A tryptophan lies among the β-strand residues that form this binding site on the target, the bacterial small ribosomal subunit protein bS6. The binder is a nanobody, numbered sequentially along its chain. All structures and outcomes here are computed predictions, plausible but untested.

Target: MRNYEVIFIIHPELDETASTALIEKVQGWITGAGGTVEKTDVWGKRTMAYSIRKQREGNYVYMQVAMPPAFVNELSTNLRLTEPVLRYLITAIG

Starting binder: QVQLVESGGGLVQAGGSLRLSCAASGFTYSIGSMAWYRQAPGKQRELVAAIVFEDTTYYADFVKGRFTISRGNAKNTVYLQMNSLSVEDTAVYYCATTVLASENYYDAYWGQGTQVTVSS

## Trial 1

Q: Binder E54 forms a salt bridge with target R87, N104 hydrogen-bonds to target Y88 and I90, and Y105 contacts target Y4, V72, I90 and A92. Do E54D, N104G and Y105L improve recognition?

A: No, predicted recognition worsens. No reliable pose emerges to explain why.

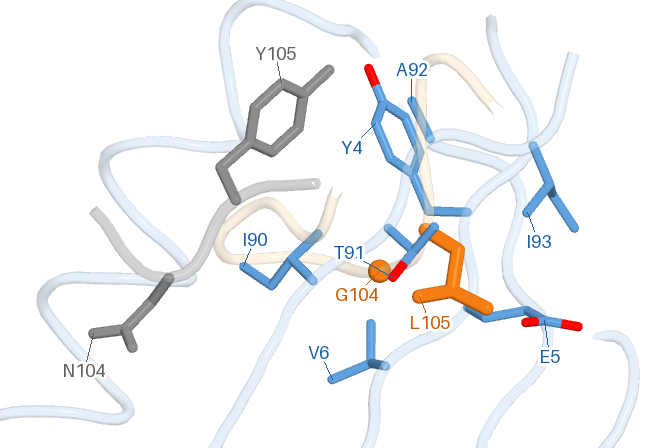
Y105L and N104G overlaid on the earlier pose near target Y4 and I90, with old side chains gray, new ones orange and target residues blue. These views use one predicted model apiece and draw its polar contacts as dashes; the text follows the consensus of the predictions, so the two can differ.

## Trial 2

Q: Binder V52 rests against target I7 and W43, Y105 against target Y4 and V72, and D107 grazes target T91. V52A, Y105W and D107S: good idea or bad?

A: Bad idea; modelled binding drops. The pose is uncertain, leaving the cause open.

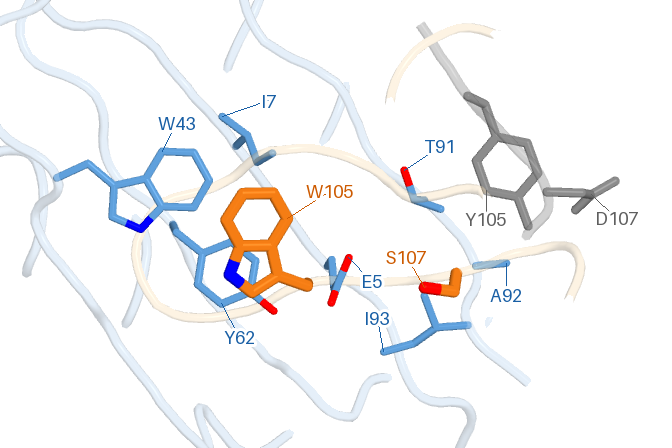
Y105W and D107S overlaid on the earlier pose, with target T91, A92 and I93.

## Trial 3

Q: Binder D55 touches target A49, while A108 pairs backbones with target A92 and touches I93. Does the D55W, A108L variant outperform the starting design?

A: No, it is predicted to underperform. Both mutations add hydrophobic bulk, but no dependable pose shows whether that matters.

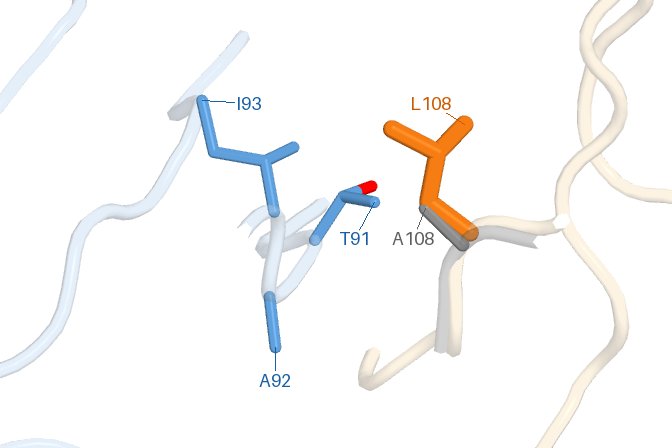
A108L beside target T91, A92 and I93.

## Trial 4

Q: Binder V52 meets target I7 and W43, and Y105 meets target Y4 and I90. Do V52W and Y105A tighten binding?

A: No, computed binding is weaker, and the pose is unclear. Tryptophan may be too large, or alanine too small.

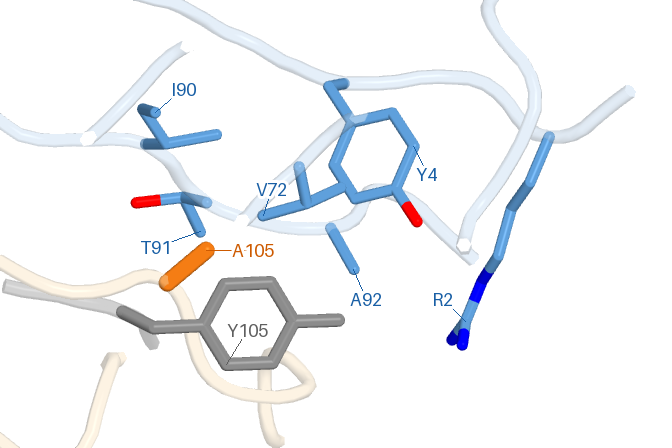
Y105A beside target Y4, V72 and I90.

## Trial 5

Q: Binder V52 contacts target I7 and W43, T98 target T91, and N104 target Y88 and I90. Would you expect V52W, T98L and N104V to help engagement?

A: No, they are expected to hinder it. The pose is unresolved, though a second loss involving V52W suggests crowding.

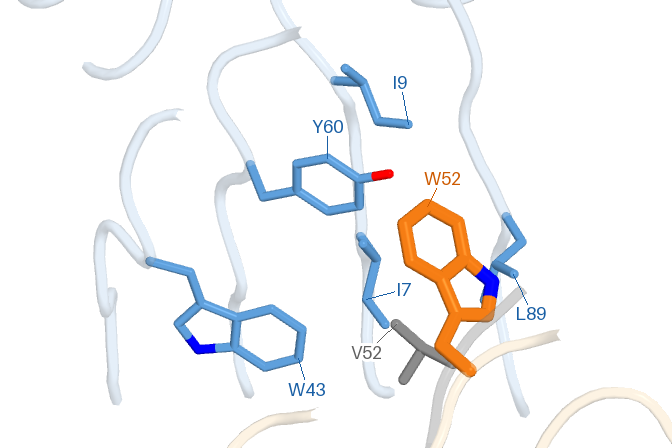
V52W overlaid on the earlier pose near target I7, W43 and Y60.

## Trial 6

Q: Binder F53 nestles among target I7, I9, Y60, R87 and L89; Y58 hydrogen-bonds to target D41 and touches W43. Should I prioritize F53V with Y58M?

A: No, predicted binding falls. No trustworthy pose results, but valine plausibly covers less of this largely hydrophobic patch.

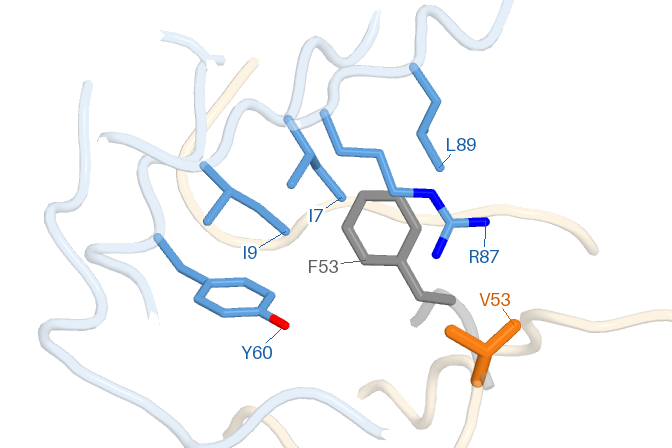
F53V overlaid on the earlier pose near target I9, R87 and L89.

## Trial 7

Q: Binder S33 has no consistent contact, and A108 meets target A92 and I93. Do S33Y and A108R improve recognition?

A: Yes, predicted recognition improves greatly, and both carry forward. Y33 reaches target E5 and I7, while R108 forms a salt bridge with E5. Binder E103 gains another with target R80. Added packing and complementary charge probably help, though their shares are unknown.

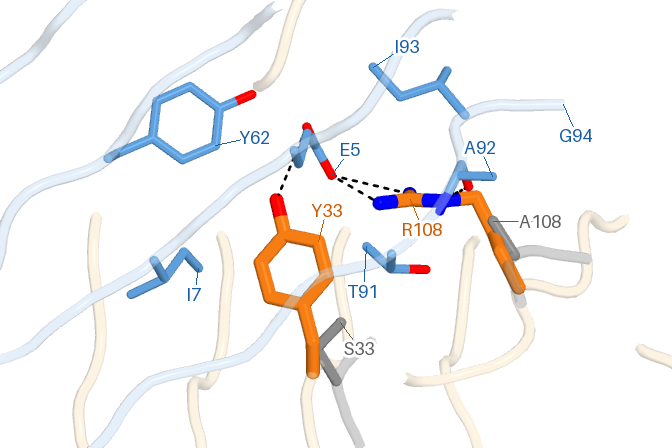
A108R and S33Y with target E5, I7 and I93.

## Trial 8

Q: Binder T56 touches target R46 and hydrogen-bonds to Y60; N104 bonds to target Y88 and I90. T56G with N104A: good idea or bad?

A: Bad idea; modelled binding drops sharply. G56 makes little contact, A104 moves to target N73, and the bridge to target R80 disappears. Alanine may offer too little in exchange for asparagine's hydrogen bonds, although neither mutation is isolated.

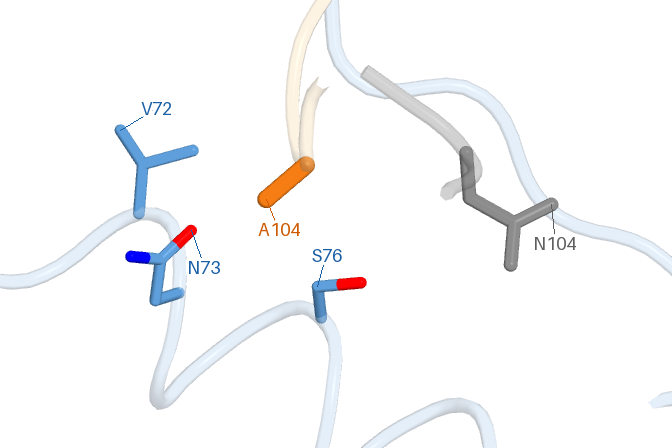
N104A near target V72, N73 and S76, with the old binder overlaid on the new pose.

## Trial 9

Q: Binder Y33 contacts target E5 and I7, Y58 target D41 and W43, and R108 target E5, A92 and I93. Does the Y33V, Y58F, R108G variant outperform the best design so far?

A: No, it is predicted to fall far short. V33 only brushes the target, F58 loses the bond to target D41, and G108 keeps just the backbone pairing. Losing packing and the salt bridge together is a likely cause.

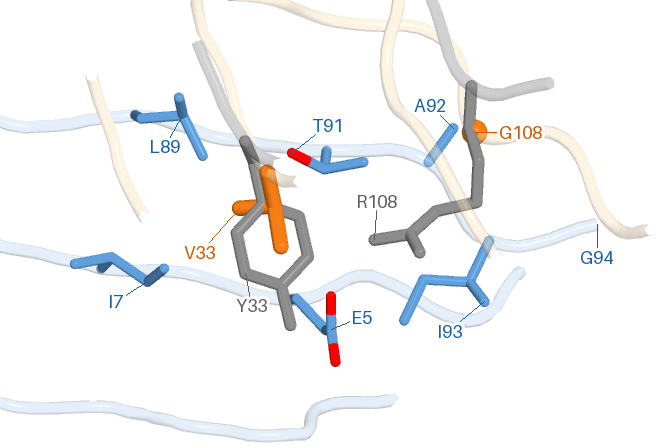
R108G and Y33V with target E5, I7 and A92.

## Trial 10

Q: Binder T56 contacts target R46 and Y60, T57 skims target R46, and T98 touches target T91. Do T56G, T57K and T98S tighten binding?

A: Yes, computed binding is tighter, and all three carry forward. G56 gives up most contact, but K57 makes a backbone hydrogen bond with target R46, S98 bonds to target T91, and binder D55 to target A49. These bonds may outweigh the loss, perhaps aided by glycine's flexibility.

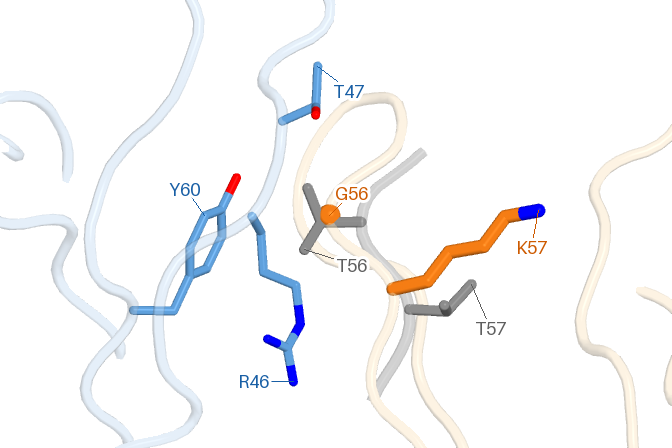
T56G and T57K beside target R46, T47 and Y60.

## Trial 11

Q: Binder V52 lies against target I7, W43 and Y60, and Y105 against target Y4, V72 and I90. Would you expect V52I and Y105V to help?

A: No, predicted engagement seems unaffected, so neither is kept. I52 retains the same partners, while V105 retains only target V72. Position 105 apparently can do without a ring.

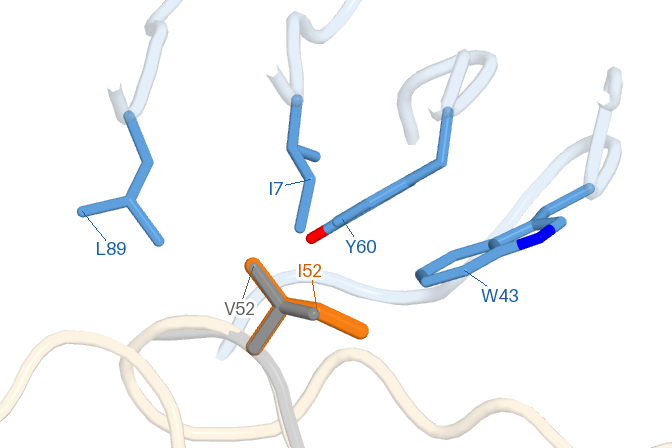
V52I among target I7, W43 and Y60.

## Trial 12

Q: Binder A50 grazes target W43, Y58 leans on that same tryptophan, and N104 bonds to target Y88 and I90. Should I prioritize A50L, Y58I and N104F?

A: No particular reason; predicted binding is about unchanged, and none is kept. L50 reaches target I7, I58 still meets target W43, and F104 moves to target N73 and S76. New packing may offset the lost hydrogen bonds.

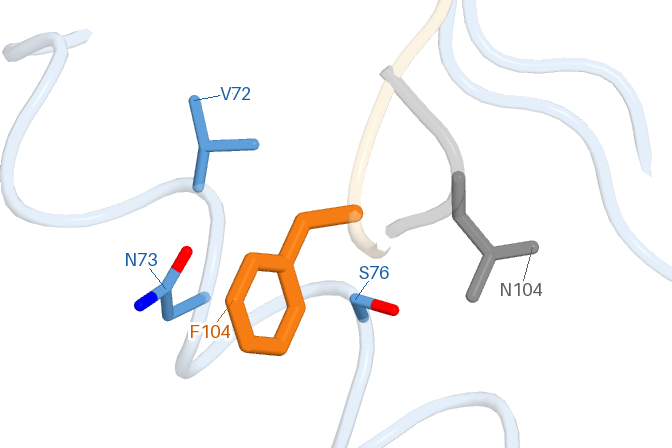
N104F near target N73 and S76, with the old binder overlaid on the new pose.

## Trial 13

Q: Binder F53 covers target I9 and L89, E54 pairs with target R87, and Y105 touches target Y4, V72 and I90. Do F53D, E54M and Y105H improve recognition?

A: No, predicted recognition worsens greatly, with no reliable pose. Placing a charge on a hydrophobic patch while removing a salt bridge could explain it.

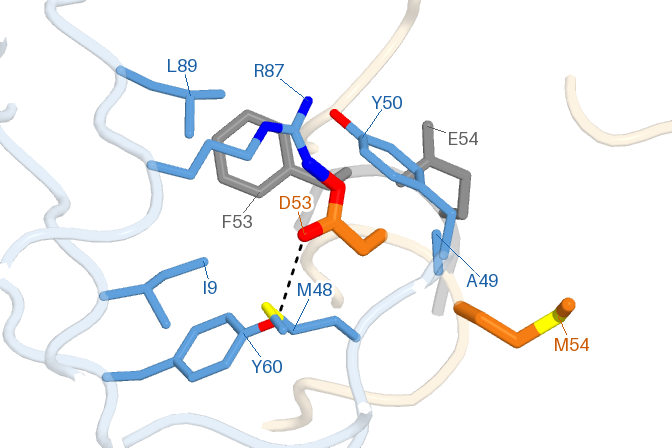
F53D and E54M with target I9, R87 and L89.

## Trial 14

Q: Binder Y105 contacts target Y4, V72 and I90, while D107 hardly reaches target T91. Y105L with D107Y: good idea or bad?

A: Good idea; predicted affinity rises, and both carry forward. L105 still meets target Y4 and I90, and Y107 settles against target A92. The added packing may compensate for hydrogen bonds lost to target R46 and A49.

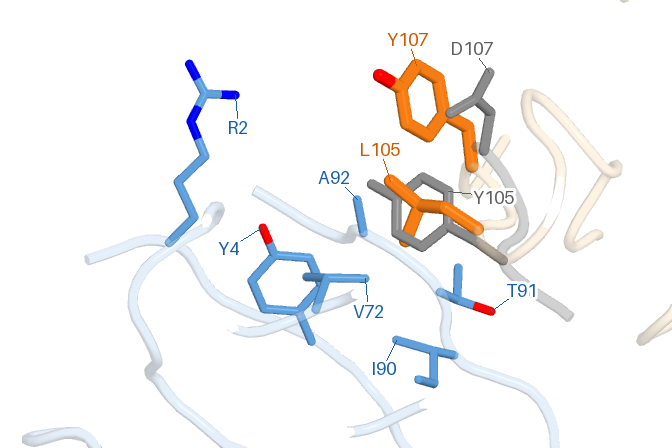
Y105L and D107Y beside target Y4, I90 and A92.

## Trial 15

Q: Binder A101 has no stable contact, N104 now touches target S76, and R108 bridges to target E5. Does the A101R, N104G, R108A variant outperform the best design so far?

A: No, it is predicted to do much worse. The pose shifts, R101 finds no partner, G104 scarcely makes contact, and A108 keeps only its backbone bond. The missing salt bridge is again a suspect.

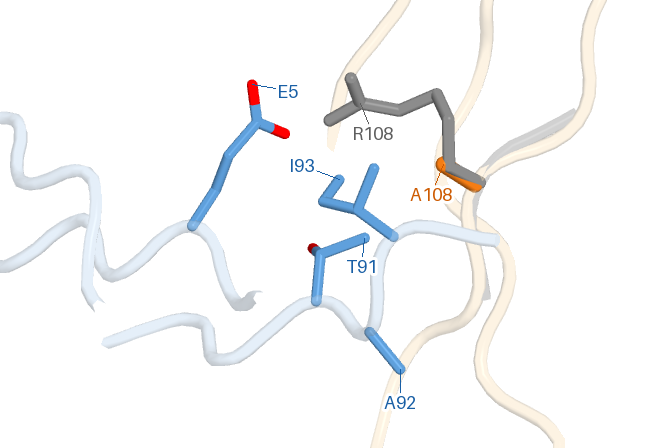
R108A with target E5, T91, A92 and I93.

## Trial 16

Q: Binder Y33 rests on target I7, and N104 on target S76. Do Y33I and N104T tighten binding?

A: No, computed binding is weaker, so neither is kept. I33 contacts target I7 and L89, while T104 only skims the surface. Looser contact at 104 may contribute, but the contacts do not settle the cause.

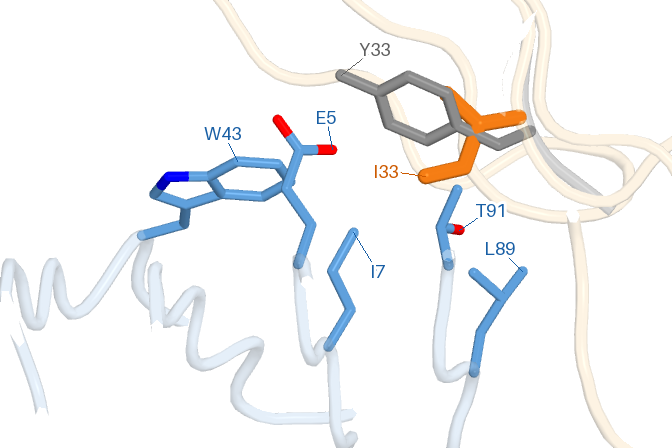
Y33I with target E5, I7 and L89.

## What the predictions favor

The best design overall comes from trial 14 and carries S33Y, T56G, T57K, T98S, Y105L, D107Y and A108R. Its interface is modelled with confidence, and its predicted binding far exceeds that of the starting design.

Final binder: QVQLVESGGGLVQAGGSLRLSCAASGFTYSIGYMAWYRQAPGKQRELVAAIVFEDGKYYADFVKGRFTISRGNAKNTVYLQMNSLSVEDTAVYYCATSVLASENLYYRYWGQGTQVTVSS

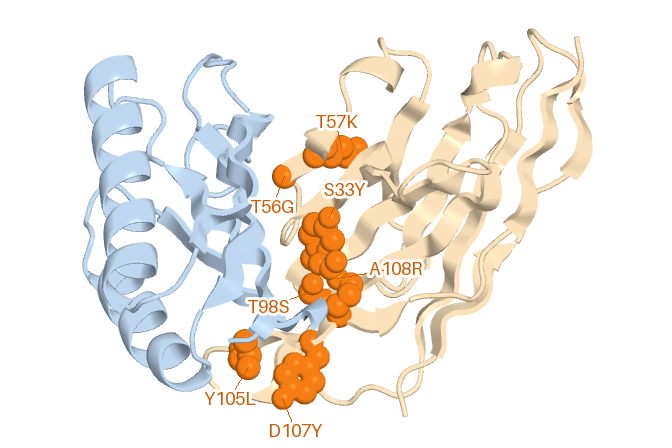
The final complex, with the target pale blue, the binder pale orange and mutated side chains as orange spheres.

The predictions favor a binder that covers the target's hydrophobic strands and matches the nearby charges. Binder Y33, a medium aliphatic residue at 52, F53 and a sizeable side chain at 58 cover target I7, I9, W43 and L89. Binder E54 and R108 supply opposite charges for target R87 and E5.

In CDR3, binder Y106 pairs its backbone with target I90 and A92, flanked by a hydrophobic side chain at 105 and an aromatic one at 107. A small hydroxyl side chain at 98 bonds to target T91.

Because every trial combines mutations, these preferences remain inferences. The predictions argue against tryptophan at binder position 52, a small or charged residue at 53, glycine or alanine at 104, and giving up Y33 or R108.